Side-chain changes in a minibinder for an SRPBCC family protein

The target is an SRPBCC family protein from Bacillaceae: MGNGIHHVNVNASRSDVWTFIRDINAWAPLVPGYKEHTIYSDNQSTWKFTVHYGVVTKKIHVNVRITDWKEPSEVKFTLQGINQRFTGAGYFKADEVNTAITRMTGSLSIESTSPVAKVLQNAFDKMVAELTRELTIAMGEVIERNKI

The starting binder is: GLTVEELKARRRRESDRFVAEVAESEGPKKLDAKTRKLLEAFRDRLRRIGDRLAEADPSVPFKEILKGAIASALFDEQ

All structures and outcomes here come from computed predictions, and none from measurements of binding.

Problem: The first mutant carries K67L, G68W and E77Q. Binder Lys67 forms a salt bridge with target Glu130, while Gly68 and Glu77 only graze the target. How does it compare with the start?

Solution: It scores below the start, which is kept. Leu67 rests on target Met127, Trp68 on Val51, Tyr53 and Lys58, and Gln77 on Asn83 to Arg85. The lost salt bridge may outweigh this packing, though no change is tested alone.

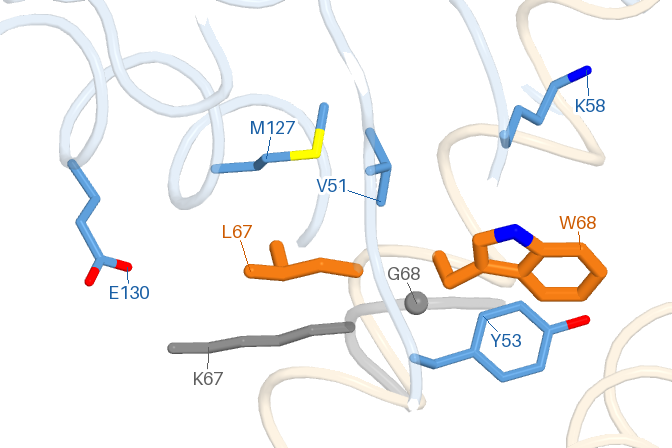
G68W and K67L near target Tyr53, Lys58, Met127 and Glu130, with old side chains gray, new ones orange and target residues blue. These views use one predicted model apiece and draw its polar contacts as dashes; only those that persist from model to model count as bonds in the text.

Problem: Binder Thr35 packs against target Val119, and binder Asp76 has a salt bridge to target Lys58 and a backbone hydrogen bond to Arg85. What do T35A and D76P do?

Solution: The modelled interface improves, and this becomes the best design so far. Both new residues make little contact, but binder Phe18 gains target Ala123, and binder Phe75 trades Ile60 for Ile110 and Phe124. Proline may help by restricting the loop around Phe75, although T35A could contribute.

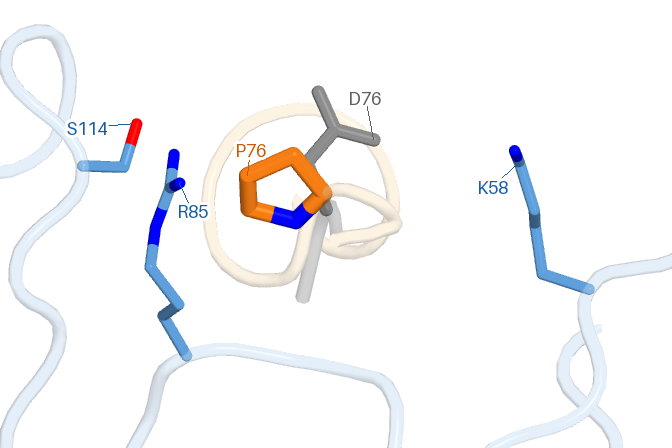
D76P with target Lys58, Arg85 and Ser114.

Problem: Binder Phe18 lies on target Leu120 and Ala123, Gly68 makes scant contact, and Phe75 sits among target Gln84, Phe86, Ile110, Ser112 and Phe124. What follows from F18V, G68V and F75M?

Solution: The predicted loss is large, and the binder cannot be placed reliably. Removing two aromatic rings from largely hydrophobic sites is a plausible cause, but there are no trustworthy new contacts to check.

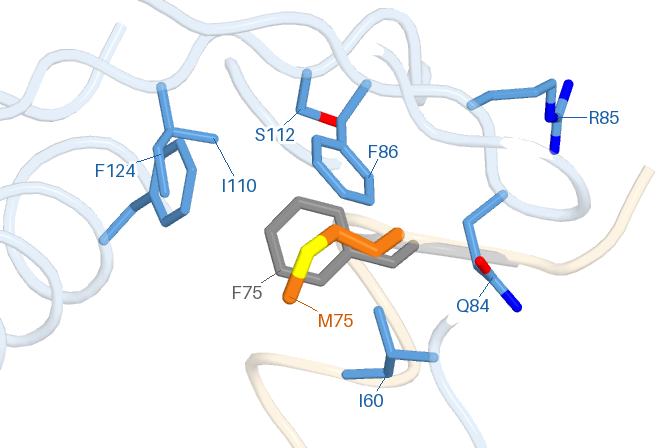
F75M amid target Phe86, Ile110, Ser112 and Phe124.

Problem: In the binder's third helix, Ser72 touches target Lys58, and the Ala73 backbone hydrogen-bonds to target Ser114. How do S72F and A73Y fare?

Solution: The pair is predicted to be harmful. Phe72 adds a backbone hydrogen bond to target Lys58, and Tyr73 keeps its bond while reaching target Val116. These contacts do not explain the loss.

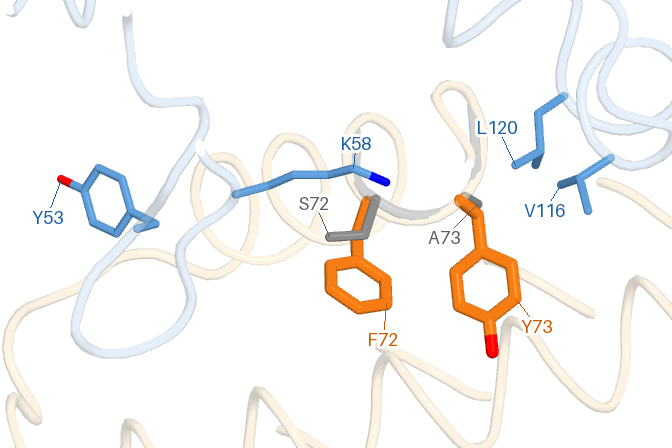
S72F and A73Y beside target Tyr53, Lys58, Val116 and Leu120.

Problem: Binder Leu39 brushes target Val119 and Leu120, and binder Ala73 has its backbone bond to target Ser114. What happens with L39V and A73K?

Solution: This mutant scores far below the best design so far and has no dependable binding arrangement. Both mutants that enlarge Ala73 lose, so space there may be limited, though each carries a second change.

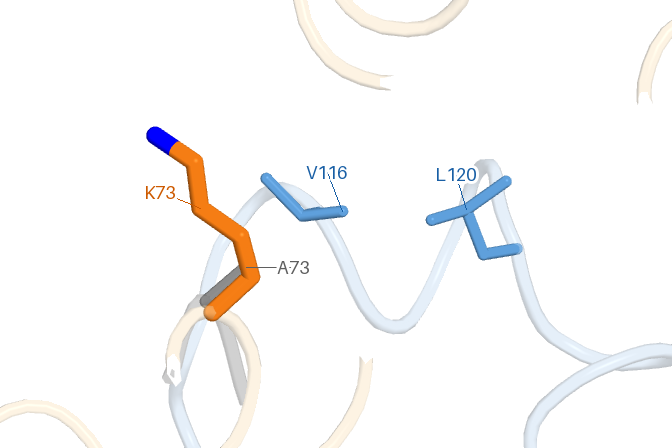
A73K near target Val116 and Leu120.

Problem: Binder Glu26 and Glu64 lightly touch the target, whereas Phe75 nestles against target Phe86, Ile110 and Phe124. What is the effect of E26T, E64N and F75Q?

Solution: The modelled interface deteriorates. Thr26 and Asn64 stay peripheral. Gln75 hydrogen-bonds to the backbone of target Lys59 in place of the ring's packing, and binder Leu74 loses its bond to target Ser112 and its contacts with Ala117 and Phe124. A polar amide probably suits this hydrophobic site poorly and unsettles its neighbour.

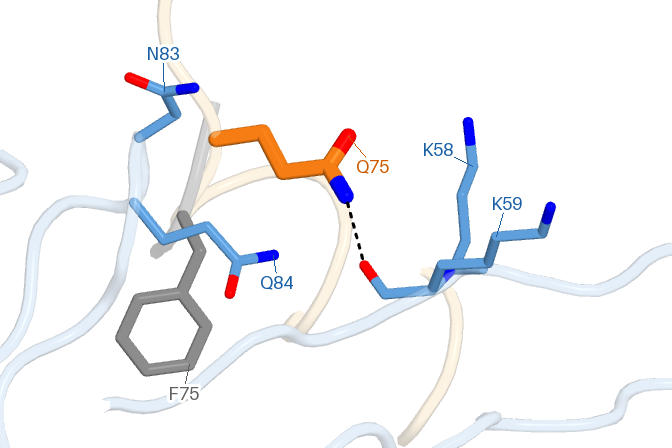
F75Q near target Lys58, Lys59 and Gln84, with the old binder overlaid on the new pose.

Problem: Binder Glu26 just reaches target Asn122, and binder Leu38 rests on target Pro115. Where do E26L and L38Q leave the design?

Solution: They are predicted to be harmless, but bring no gain and are not kept. Leu26 meets target Val119 and Gln38 touches Pro115 and Val116, while binder Phe18 loses target Ala123. The gains and losses may cancel.

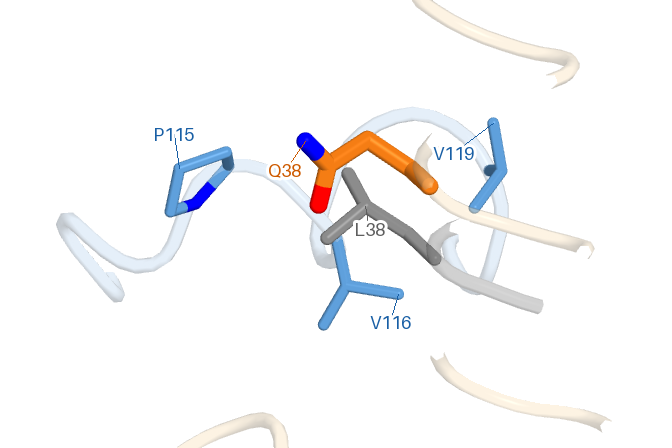
L38Q with target Pro115, Val116 and Val119.

Problem: Glu77, in the binder's terminal loop, skims target Lys58, Asn83 and Gln84. E77D shortens it and preserves its charge. What results?

Solution: The mutant scores about level with the best design so far, so Glu77 stays. Asp77 forms a salt bridge with target Lys58 and a hydrogen bond with Gln84. Such polar contacts compete with water, which may limit their net value.

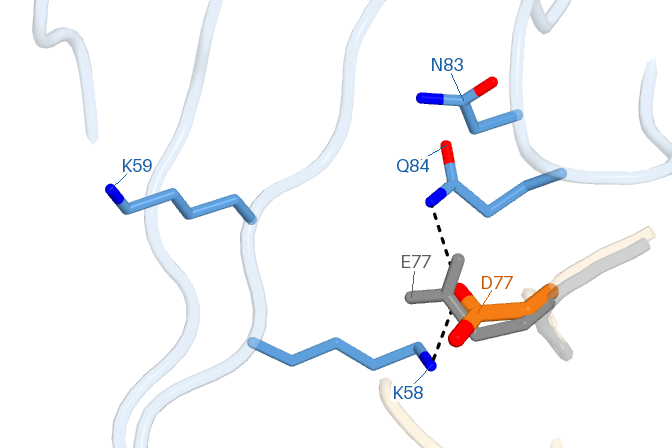
E77D beside target Lys58, Asn83 and Gln84.

Problem: Ala71, in the binder's third helix, contacts target Val51. What does A71W do?

Solution: It is predicted to be helpful and is carried forward. Trp71 keeps target Val51 and reaches Ile60 and Phe124, while binder Lys67 settles against target Met127. This lone change earns the credit, probably by covering hydrophobic surface beyond alanine's reach.

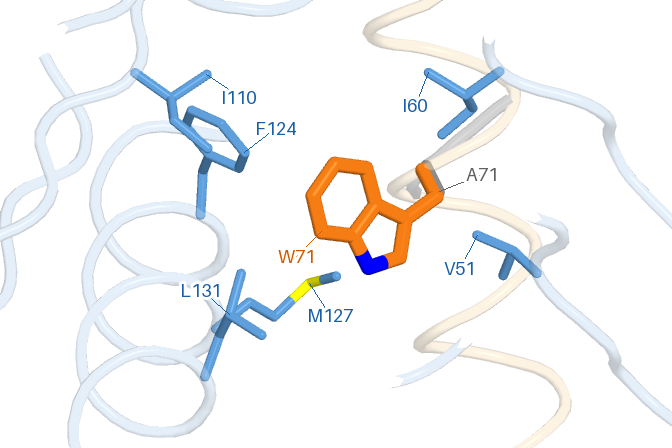
A71W among target Val51, Ile60, Phe124 and Met127.

Problem: The binder's terminal Gln78 has only a glancing contact with target Asn83. How does Q78M compare?

Solution: The prediction is essentially unchanged, and Gln78 is retained. Met78 makes a backbone hydrogen bond with target Asn83 and lies along Gln84 and Arg85. Chain ends are often mobile, so extra contacts here may be worth little.

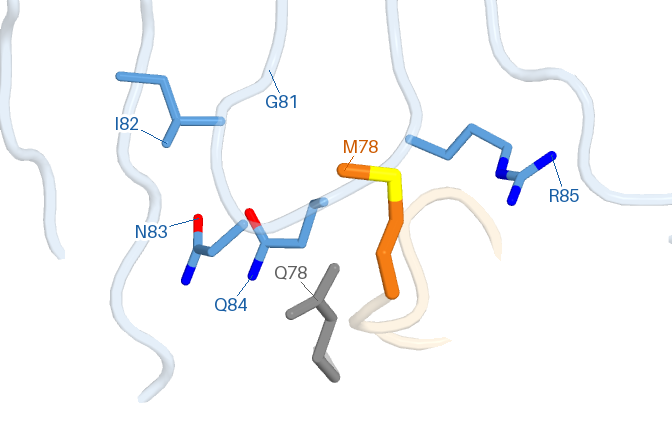
Q78M along target Asn83, Gln84 and Arg85.

Problem: Binder Leu74 bonds through its backbone to target Ser112 and packs against Val116, Ala117 and Phe124. Binder Gln78 grazes target Asn83. What comes of L74Y and Q78Y?

Solution: The mutant is a poorer predicted binder. Tyr74 keeps most of leucine's contacts and hydrogen-bonds to the backbone of target Ala117, and Tyr78 touches target Arg85. Binder positions 38 and 74 both lose target Val116, suggesting that the larger ring at 74 disturbs the fit, though Q78Y may share the blame.

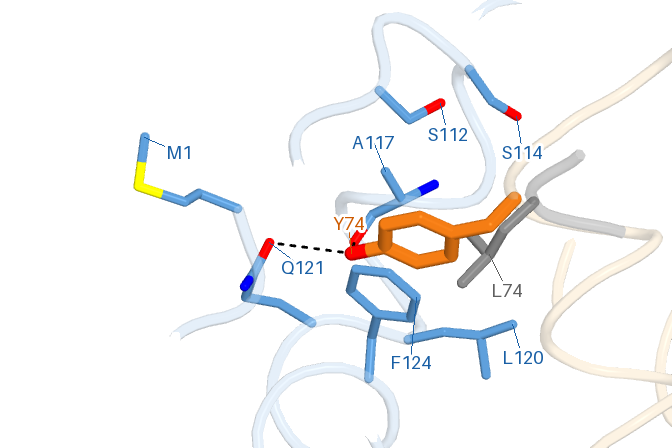
L74Y with target Ser112, Ala117, Leu120 and Phe124.

Problem: Binder Gly68 hardly meets target Val51, while binder Trp71 covers Val51, Ile60 and Phe124. How do G68F and W71T fare together?

Solution: The pair is predicted to be harmless, without earning a place in the design. Thr71 makes little contact, but Phe68 spreads over target Tyr53, Val56 and Lys58. Bulk added one helical turn away may compensate for the missing tryptophan.

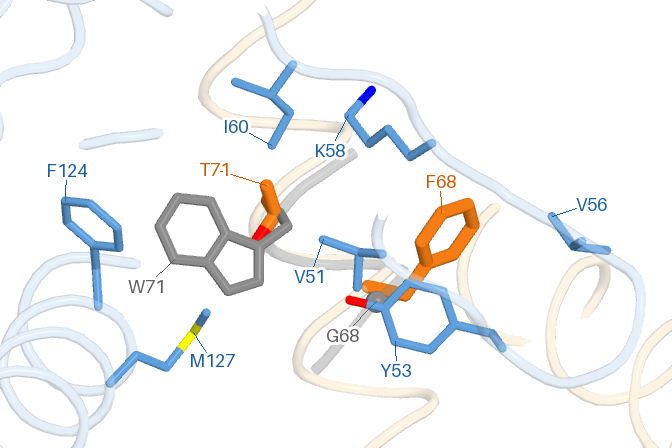
W71T and G68F near target Val51, Tyr53, Val56, Lys58 and Ile60.

Problem: Leu53, in the binder's second helix, rests on target Gly54, and binder Glu77 now lies against target Lys58. What do L53Q and E77D produce?

Solution: They give a predicted gain, and both are kept. Gln53 packs against target Gly54 and Val55 and hydrogen-bonds to the Val55 backbone, while Asp77 forms a salt bridge with target Lys58. Since E77D alone was neutral in an earlier design, glutamine is the likelier contributor, its amide offering the target loop a bond that leucine's side chain cannot.

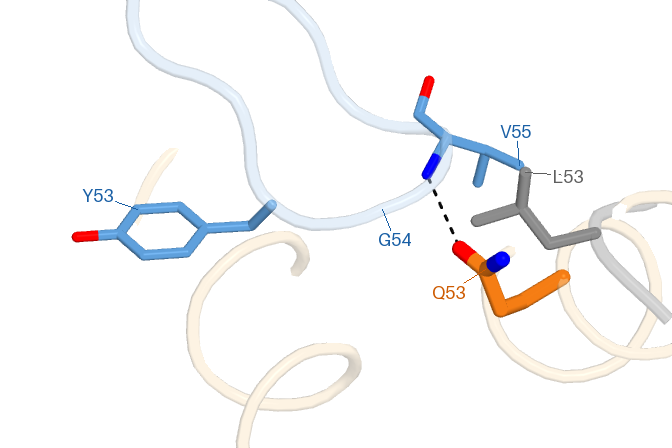
L53Q beside target Tyr53, Gly54 and Val55.

Problem: Binder Leu38 touches target Pro115 and Val116, and binder Gln78 now shares a backbone hydrogen bond with target Asn83. What is the effect of L38V and Q78T?

Solution: The mutant scores below the best design so far. Val38 adds target Val119, and Thr78 adds Gln84, Arg85 and a further bond to Asn83. Binder Phe18, Lys67 and Phe75 lose some packing while other residues gain some, so the contacts offer no clear explanation.

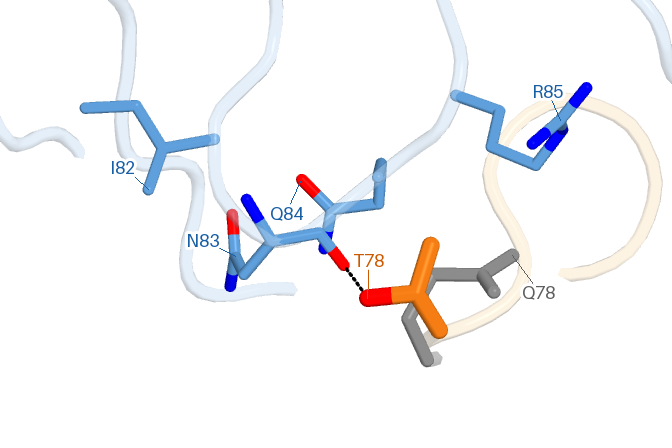
Q78T with target Asn83, Gln84 and Arg85.

Problem: Binder Lys67 lies across target Tyr53 and Met127 and pairs with Glu130, while binder Pro76 brushes target Gln84. What happens with K67Y and P76N?

Solution: The result is a predicted loss. Tyr67 preserves the packing but replaces the salt bridge with a hydrogen bond, and Asn76 remains marginal. Losing the positive charge, the loop's stiffness or both could be responsible.

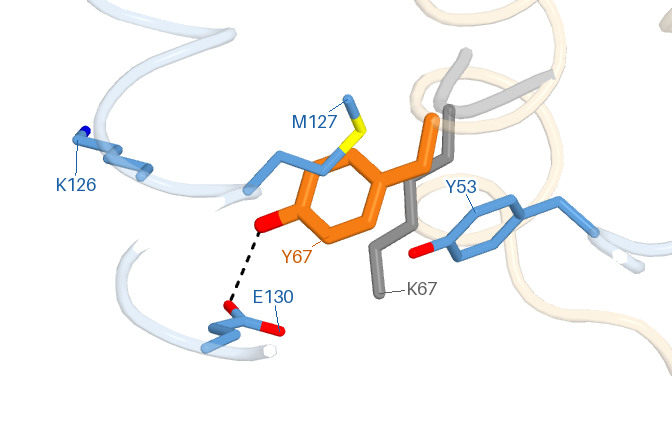
K67Y near target Tyr53, Met127 and Glu130.

Problem: Binder Gly68 and Pro76 make only faint contacts, and Phe75 sits against target Phe86, Ile110, Ser112 and Phe124. How does a mutant with G68I, F75H and P76N compare?

Solution: The modelled interface deteriorates, and the binder shifts position. Ile68 meets target Val51 and Tyr53, His75 packs only against target Gln84, and Asn76 has no lasting contact. Histidine is aromatic but may be too small and polar for phenylalanine's site, although the other changes cloud the comparison.

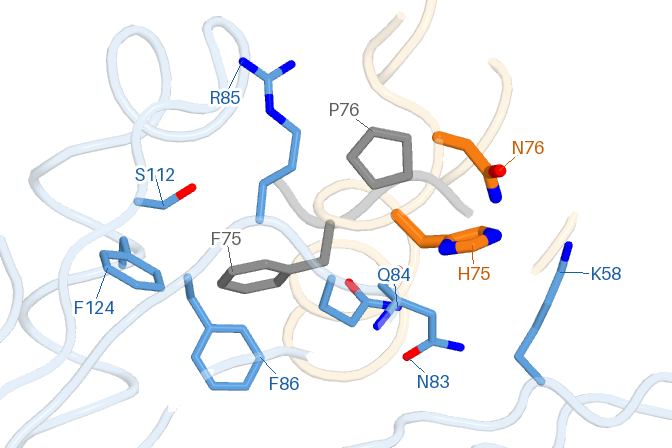
F75H and P76N with target Gln84, Phe86, Ser112 and Phe124.

Problem: Binder Glu26 and Lys34 have no consistent partner on the target, and Trp71 now rests on target Ile60. What follows from E26L, K34E and W71I?

Solution: This is a better predicted binder, and all three changes are carried forward. Leu26 covers target Val119, Glu34 forms a salt bridge with target Lys118, and Ile71 fits against target Tyr53, Lys58 and Met127. Complementary charge and new hydrophobic packing may both help, but their shares cannot be separated.

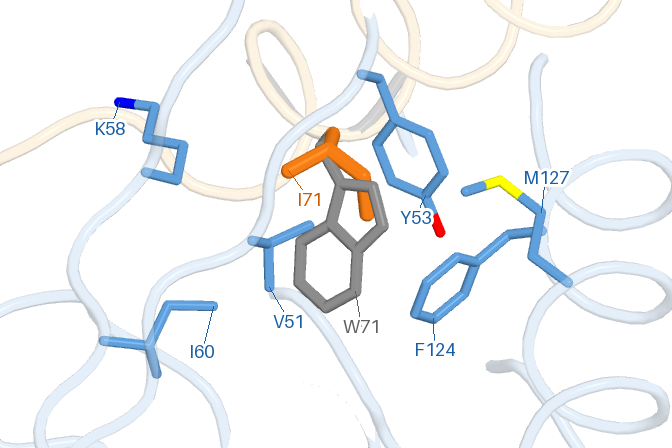
W71I among target Tyr53, Lys58, Ile60 and Met127.

Problem: Binder Phe18 contacts target Ala123, Phe42 lies on target Leu120, and Ala56 skims target Val55. What do F18L, F42D and A56L do?

Solution: They are predicted to be very harmful. Leu56 gains packing with target Val55, but Leu18 scarcely reaches the target, and Asp42 sits against target Ala117, Val119 and Leu120, bonding to the Leu120 backbone. Binder Leu26 and Leu38 lose contacts, and Glu34 loses its salt bridge. Replacing aromatic rings and pressing a charge onto this hydrophobic helix face probably disrupts the patch.

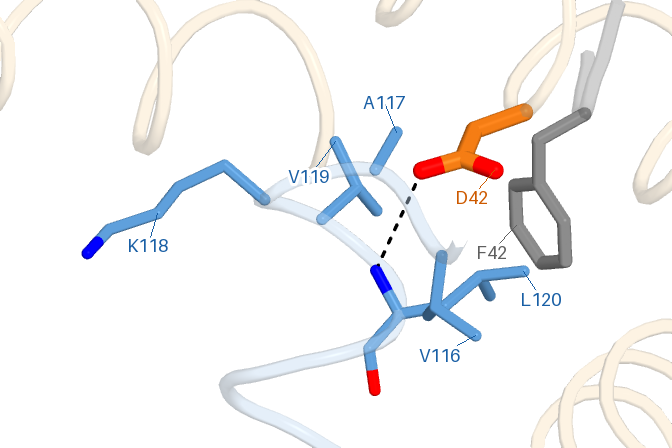
F42D beside target Ala117, Val119 and Leu120.

The best design overall scores far above the start and carries E26L, K34E, T35A, L53Q, A71I, D76P and E77D: GLTVEELKARRRRESDRFVAEVAESLGPKKLDAEARKLLEAFRDRLRRIGDRQAEADPSVPFKEILKGAIISALFPDQ

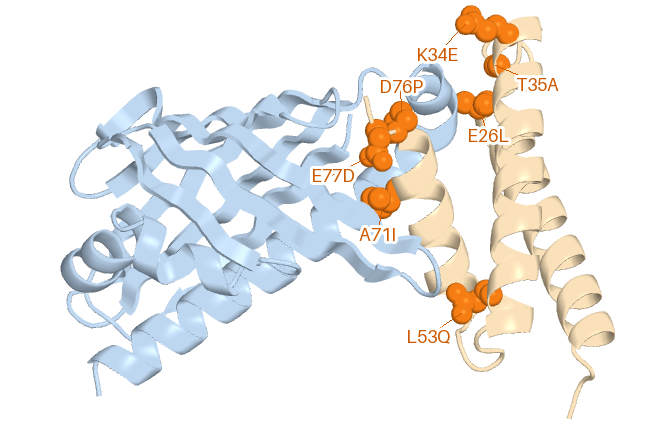
The final complex, with the target pale blue, the binder pale orange and side chains that differ from the start as orange spheres.

The predictions favor a hydrophobic centre, with binder Leu74 and Phe75 against target Phe86, Ile110, Ala117 and Phe124, and backbone hydrogen bonds from binder Ala73 and Leu74 to target Ser114 and Ser112. Binder position 71 suits a sizeable hydrophobic side chain such as isoleucine or tryptophan. Binder Phe18, Leu26, Leu38, Leu39 and Phe42 cover the target helix from Pro115 to Ala123.

Around this centre, the favored designs pair binder Lys67 with target Glu130, binder Glu34 with target Lys118, and binder Gln53 with the backbone of target Val55. They also keep proline at binder position 76, whereas extra contacts at 77 and 78 bring little by themselves.

The predictions argue against replacing binder Phe75 or Lys67, shrinking Phe18, enlarging Ala73 or Leu74, and putting a negative charge at 42. Each of these warnings rests on mutants with several changes, so they are best read as patterns, with the repeated losses at Phe75 among the clearest.